The target was the Msm operon regulatory protein from Streptococcus.

Target sequence: MLVFSEYQTGTIDLALSFYGYEECTPNYSFGPAIRDTYVLHYISKGQGKFHYKGKIVDLKEGDFFLLKPEELTFYQADSKEPWAYYWLGITGGKSPDYFALSQISDQSYLIQSETCHTQTTAKLISDIVRFAQITKSSELAQLHIMGQLHELMFHLGTIAPNQKKRIFHQPTNSILNAND

Starting minibinder sequence: MKAKITNVNKDTNLLIVEYVDEDGEEYSLMFEYDAETNTAKLLESIPYAKAVMQALKDLGGDIEVGIEFEVPAEDLTPVENYEDEEPIDLTLAD

Computed backbone of the complex, before any changes:
Amino acid sequence: MLVFSEYQTGTIDLALSFYGYEECTPNYSFGPAIRDTYVLHYISKGQGKFHYKGKIVDLKEGDFFLLKPEELTFYQADSKEPWAYYWLGITGGKSPDYFALSQISDQSYLIQSETCHTQTTAKLISDIVRFAQITKSSELAQLHIMGQLHELMFHLGTIAPNQKKRIFHQPTNSILNAND
Amino acid sequence: MKAKITNVNKDTNLLIVEYVDEDGEEYSLMFEYDAETNTAKLLESIPYAKAVMQALKDLGGDIEVGIEFEVPAEDLTPVENYEDEEPIDLTLAD
């Protein structure tokens, strides 16, 4: 008699590794550095420059940038209107797959525009930072943060979808397949 | 094409050269900079990196933000295996 058993994976899909908020001084810079985790930044005021893969991008209030594992980056606050930003260190076995649903995974930044509305996503980032800061760590707090991180991945993919992402198609034998 | 030193930080060992190619594409090339030995080690592989390294070496001298120099635009070669490259000596050639 052959017996089948369910298997379980012990991996956590998404987890918050670290977080913070910084009001940078003029010309404050970070890098050159390579990270071993994803670090998502939300710029809450001011401006600066983000350097990655030989490119230079001017970013400001409302914009995001993403530090990716094993990629060299450098970023610097403006000399006159230095940025302030929130950051989230994000890990977990699904983090690469979930970031890949958004253009931010390839491009490493998102610019607020009429076609990329960052406000709801930005609020969620700051809410995660505040919750983590004021709430004692527990299994329930971790569950809440994991839920917030999944919502964050959804919003990133919604405001800036990756055109190369997989889309699960309905089977051709669906109930309403009139063209069979 | 014209290149410019845009960042020098002796405390973090950073040197950045920025340049714009003939098509208007902007680049940022990062080096690990050792001010005690006046040497620079390439930290990444991007278009024109080989030509920029050579032009920076030929320039030599004191390294300061704002210095501009010419780089030949015909050699788009990045530096394969940049991690294995020796630091370049920026001391002035005689």
């Amino acid at each position: 008699m052959l017996v089948f058993s369910e298997y379980q994976t012990g991996t956590i899909d998404l987890a918050l590794s670290f977080y913070g908020y910084e009001e940078c001084t003029p010309n404050y810079s970070f890098g050159p550095a390579i990270r071993d985790t994803y670090v998502l930044h939300y710029i809450s005021k001011g401006q600066g420059k983000f350097h990655y893969k030989g490119k230079i991008v001017d970013l400001k209030e409302g914009d995001f940038f993403l530090l990716k594992p094993e990629e060299l980056t450098f970023y610097q606050a403006d000399s006159k209107e230095p940025w302030a930003y929130y950051w989230l260190g994000i890990t977990g076995g699904k983090s690469p797959d979930y970031f890949a649903l958004s253009q931010i995974s390839d491009q490493s930044y998102l610019i607020q525009s009429e076609t990329c509305h960052t406000q709801t996503t930005a609020k969620l980032i700051s809410d995660i930072v505040r919750f983590a800061q004021i709430t004692k760590s527990s299994e329930l707090a971790q569950l809440h943060i994991m839920g917030q991180l999944h919502e964050l991945m959804f919003h990133l993919g919604t405001i800036a979808p990756n055109q190369k992402k997989r889309i699960f198609h309905q089977p051709t034998n669906s109930i309403l397949n009139a063209n069979d | 094409m014209k290149a410019k030193i845009t960042n020098v930080n002796k405390d973090t060992n950073l040197l950045i050269v920025e340049y714009v190619d003939e098509d208007g594409e902007e680049y940022s090339l990062m080096f690990e900079y050792d001010a005690e030995t006046n040497t620079a080690k390439l930290l990444e592989s991007i278009p024109y990196a080989k030509a920029v390294m050579q032009a920076l070496k030929d320039l030599g001298g004191d390294i300061e933000v704002g210095i501009e120099f010419e780089v030949p635009a015909e050699d788009l070669t990045p530096v394969e295996n940049y991690e294995d490259e020796e630091p370049i000596d920026l001391t002035l050639a005689d």

All structures and binding outcomes here were computed, and none was measured.

The first variant put phenylalanine in place of the binder's Ser28, on strand 3. The serine hydrogen-bonded to target His51, lay against His51 and Ile56, and paired its backbone with Gly54. The edit was flagged as probably binding far more loosely than the baseline, the starting design. No reliable complex emerged, suggesting that the site could not accommodate a ring.

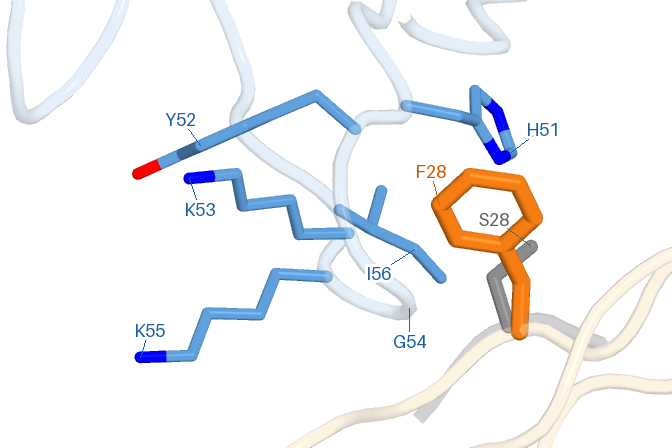
Phenylalanine (orange) in place of binder Ser28 (gray), with target residues including His51, Gly54 and Ile56 in blue. Each close-up shows one of several predicted models, with close polar atoms joined by dashes; some don't hold up in repeat predictions, and the text doesn't count them.

Next came isoleucine in place of Ser28, again removing the hydroxyl beside target His51. In summary, the prediction was a large setback. The binder could not be placed with confidence, perhaps because a branched hydrocarbon adds bulk and cannot replace the serine's hydrogen bond.

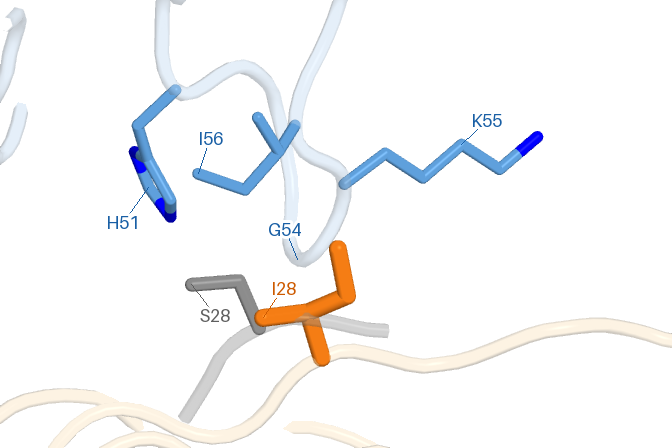
Isoleucine in place of binder Ser28, with target His51, Gly54, Lys55 and Ile56.

Two strand 3 edits came together: threonine in place of Tyr27, which grazed target Gly54 and Ile56, and leucine in place of Met30, which rested on target Leu72 and Phe74. Against the baseline, the variant was predicted to bind more weakly. Thr27 met target Gly54, and Leu30 shifted to target Pro32. Binder Glu26 gained a backbone hydrogen bond with target Ile56, but Asn7 and Ser28 lost their packing against target Phe74 and His51, respectively. Poorer coverage of the hydrophobic patch may have mattered, though neither edit could be blamed alone.

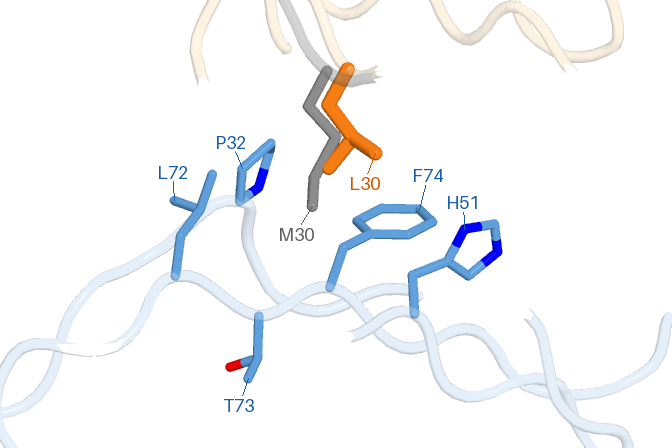
Leucine in place of binder Met30, with target Pro32, Leu72 and Phe74.

Glutamine in place of Ser28 set a longer polar side chain where the serine had bonded to target His51. It was flagged as probably far looser than the baseline. No dependable pose was found, so polarity apparently could not make up for the extra size.

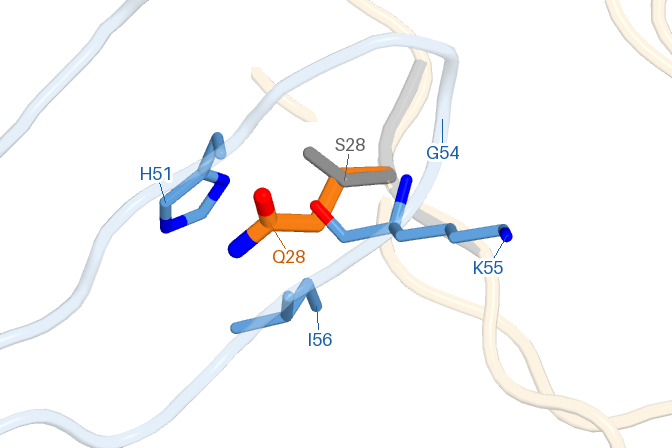
Glutamine in place of binder Ser28, overlaid on the earlier design's pose, with target His51, Gly54 and Ile56.

Two loop edits followed: arginine in place of Thr12, which brushed target Gly31, and glutamine in place of Glu44, which lay against target Leu72. The computed result was an improvement, and both entered the baseline. Arg12 only skimmed target Phe30, Gly31 and Pro32, while Gln44 stayed on Leu72. Removing a charge beside a hydrophobic residue may have helped, but the contacts changed little and the edits were never separated.

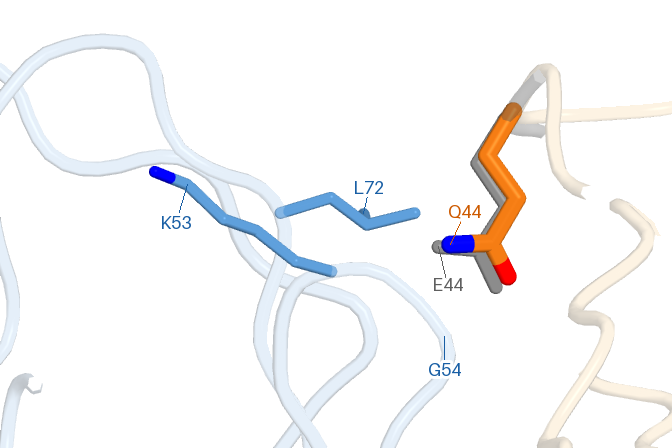
Glutamine in place of binder Glu44, with target Lys53, Gly54 and Leu72.

Another variant combined glutamine in place of Glu26, a strand 3 residue in faint contact with target Gly54, Lys55 and Ile56, with lysine in place of Leu76, a loop residue without lasting target contact. Variant and baseline were predicted to bind about equally, and neither edit was kept. Binder Met30 lost target Thr73, but the edited positions remained as uninvolved as before, which probably explained the tie.

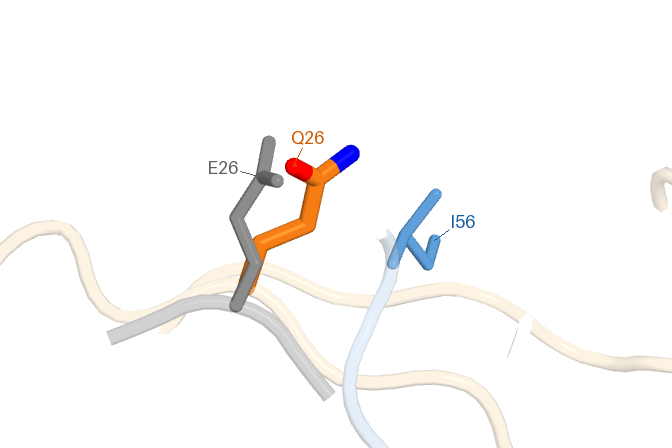
Glutamine in place of binder Glu26, with target Ile56.

Glutamine in place of Glu26 was then tried alone, at the same fringe of target Gly54 to Ile56. It was flagged as probably indistinguishable from the baseline, which stood. Gln26 settled against target Ile56, but that contact seemed to add little.

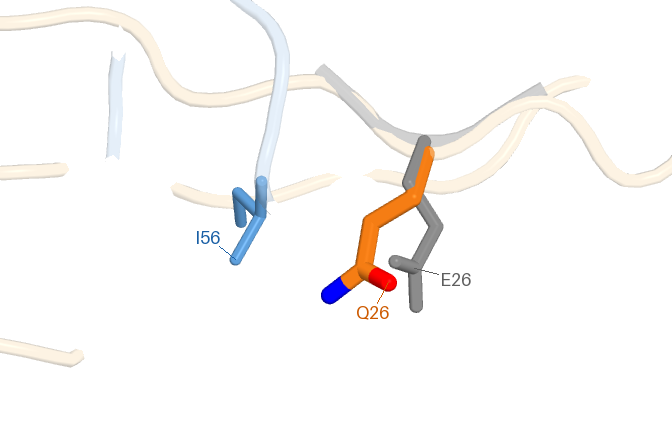
The single edit of glutamine in place of binder Glu26, beside target Ile56.

Glutamate in place of Met30 changed a side chain that by then lay among target Pro32, Leu72, Thr73 and Phe74. The prediction amounted to a large setback. No trustworthy complex was modelled, plausibly because burying a carboxylate against this mostly nonpolar patch strips away its water without supplying a partner.

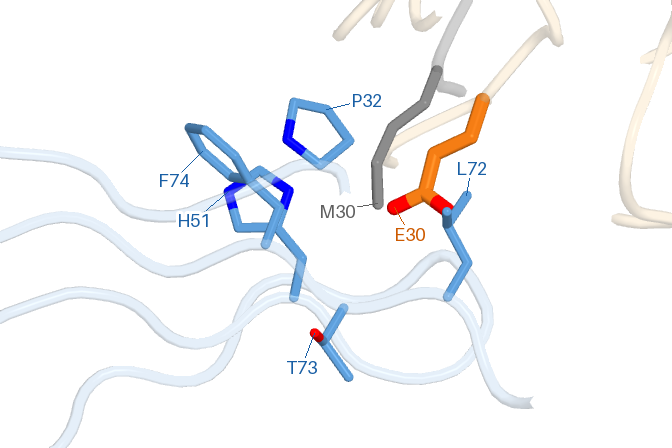
Glutamate in place of binder Met30, with target Pro32, Leu72, Thr73 and Phe74.

Alanine in place of Ile46 shortened a loop residue that sat against target Gly54. This variant was predicted to bind more tightly than the baseline and replaced it. Ala46 kept the Gly54 contact. Binder Glu18 reached target His51, and Glu26 gained a salt bridge to target Lys49 and a backbone hydrogen bond with Ile56. Meanwhile, binder Leu14, Ser28 and Met30 lost packing against target Phe74, His51 and Thr73, respectively. The smaller side chain may have let strand 3 settle more fully along the target's strand.

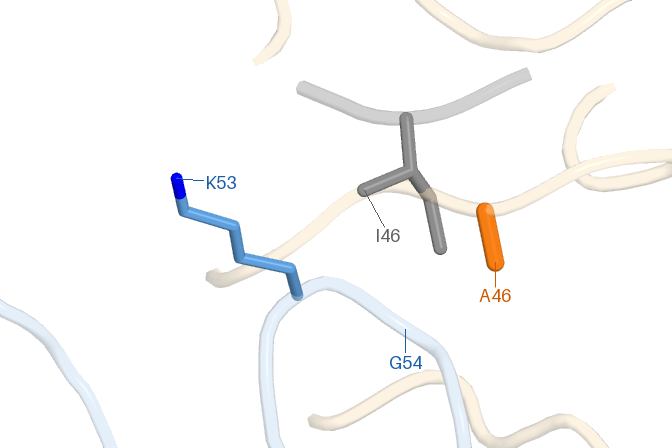
Alanine in place of binder Ile46, with target Lys53 and Gly54.

Glutamine in place of Glu26 returned on this baseline, where the glutamate bridged to target Lys49 and lay along Ile56, close to the negatively charged Asp58. It was flagged as probably tighter and was carried forward. Gln26 hydrogen-bonded to both Lys49 and Asp58 and kept the packing and backbone bond with Ile56. Binder Gln44 regained target Leu72, while Asn7 lost target Phe74. The neutral amide likely relieved charge repulsion, which would explain why the same edit did nothing while position 26 hardly reached the target.

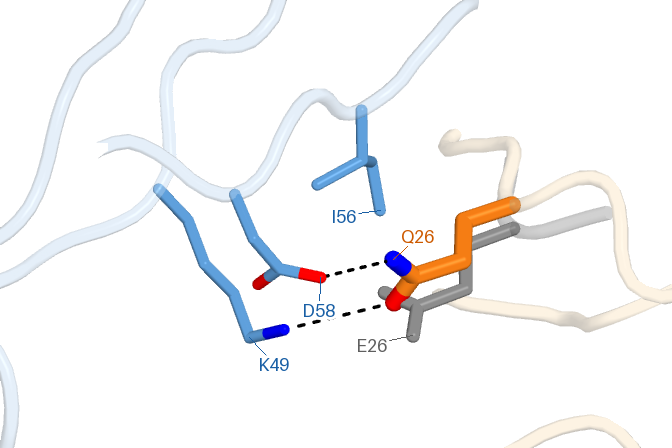
Glutamine in place of binder Glu26, with target Lys49, Ile56 and Asp58.

Threonine in place of Val20 altered a strand 2 position with no persistent target contact. In summary, it was a neutral change in predicted binding and was not kept. Binder Gln44 lost its packing against target Leu72, but Thr20 stayed out of the interface, presumably why this similarly sized residue mattered little.

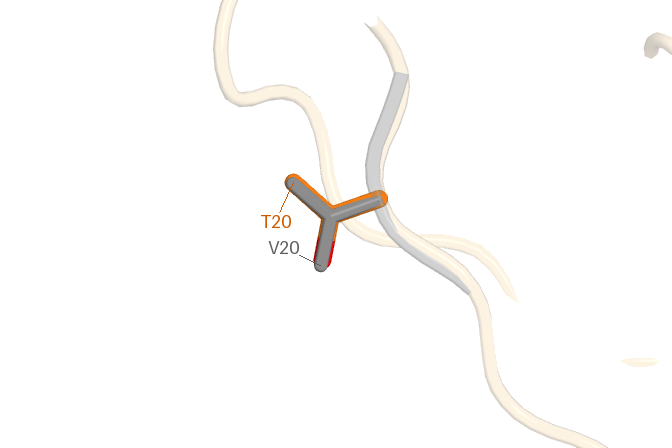
Threonine in place of binder Val20, with no target residue near enough to draw.

Glutamate in place of Ser28 replaced a residue still hydrogen-bonded to target His51 and Gly54 and resting on Ile56. Relative to the baseline, the variant was expected to bind far more weakly. It yielded no convincing pose, again consistent with too little room, with charge a possible added burden.

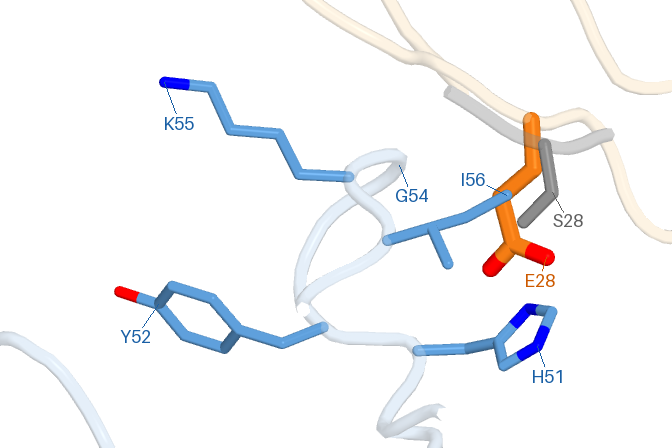
Glutamate in place of binder Ser28, with target His51, Gly54 and Ile56.

The next variant had serine in place of Ile16, which met target Phe74 from strand 2, and tyrosine in place of Gln26, the partner of target Lys49, Ile56 and Asp58. The pair was flagged as probably far looser than the baseline. Ser16 made no lasting contact, and Tyr26 held Ile56 but lost the bonds to Lys49 and Asp58. Binder Leu14, Met30 and Leu43 picked up target Phe74, His51 and Pro32, respectively, while Met30 left target Leu72 and Gln44 lost its bond to the backbone of target Gly54. Lost hydrophobic contact, lost hydrogen bonds or both could have been responsible.

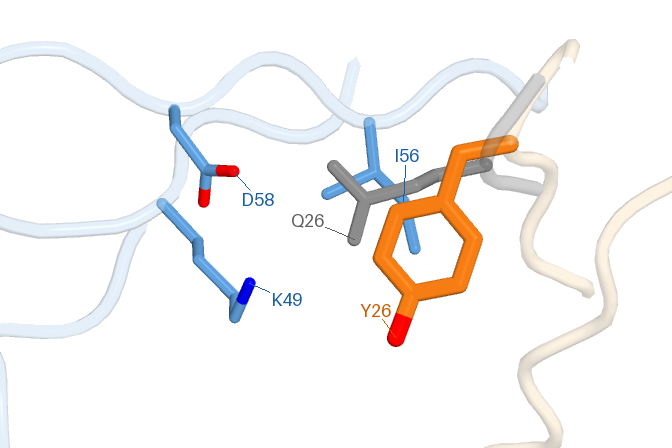
Tyrosine in place of binder Gln26, with target Lys49, Ile56 and Asp58.

Isoleucine in place of Ser28 was repeated on the current baseline, where the serine engaged target His51, Gly54 and Ile56. The computed outcome was a large setback. Again no reliable placement emerged, suggesting that the accumulated edits had opened no room there.

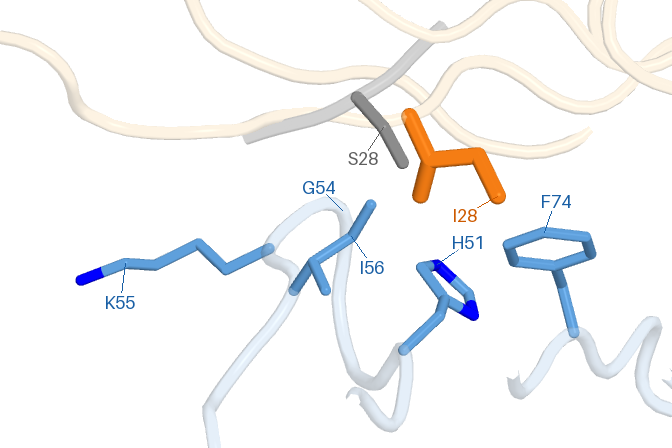
Isoleucine in place of binder Ser28, with target His51, Gly54, Ile56 and Phe74.

Glutamine in place of Tyr27 removed a strand 3 ring that by then leaned on target Lys55. Compared with the baseline, the variant was predicted to bind far more weakly. Gln27 only grazed target Gly54, Lys55 and Ile56. Binder Gln44 lost its hold on target Gly54 and Leu72, although Asn7 and Leu14 gained target Phe74. The ring probably gave the lysine's hydrocarbon stem a broad surface that glutamine could not match.

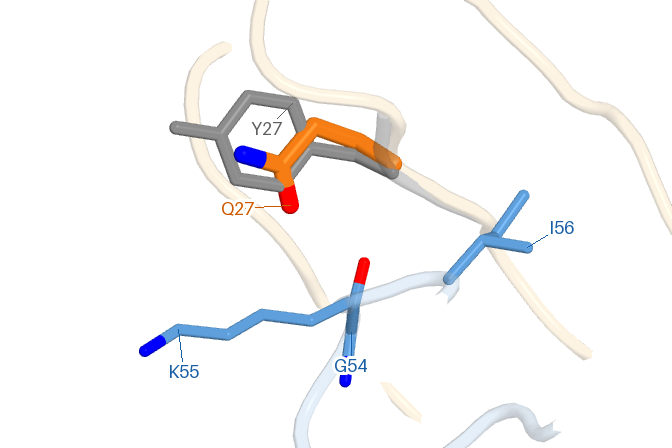
Glutamine in place of binder Tyr27, with target Gly54, Lys55 and Ile56.

The best design carried arginine in place of Thr12, glutamine in place of both Glu26 and Glu44, and alanine in place of Ile46. It was predicted to bind far better than the start, with a confidently modelled interface.

Final sequence: MKAKITNVNKDRNLLIVEYVDEDGEQYSLMFEYDAETNTAKLLQSAPYAKAVMQALKDLGGDIEVGIEFEVPAEDLTPVENYEDEEPIDLTLAD

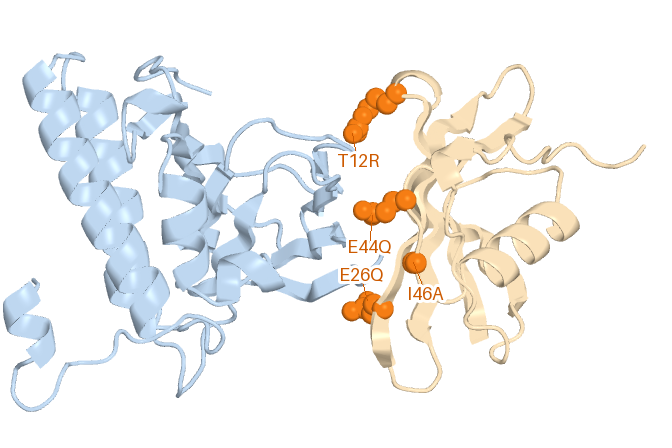
The whole final complex, with the target pale blue, the binder pale orange and the side chains that differ from the start as orange spheres.

The predictions favored a binder whose strand 3 paired with the target's backbone at Gly54 and Ile56. On that strand they favored serine at 28 for target His51, tyrosine at 27 for target Lys55 and, once seated, a neutral amide at 26 for target Lys49 and Asp58. Binder Glu25 added a salt bridge to target Lys55, and Glu18 lay against target His51 and Ile56, though neither was varied. The target's Pro32, Leu72 and Phe74 patch suited the hydrophobic cover of binder Leu14, Ile16 and Met30.

In the binder's loops, the predictions favored a small residue at 46 and, as a pair, Arg12 and Gln44. In the final model, Arg12 hydrogen-bonded to target Ser29 and the Gly31 backbone, and Gln44 to the backbone of target Gly54 and Leu72. The predictions argued against enlarging binder Ser28, giving up the ring at 27, or placing an acidic side chain on the target's hydrophobic patch or close to its Asp58.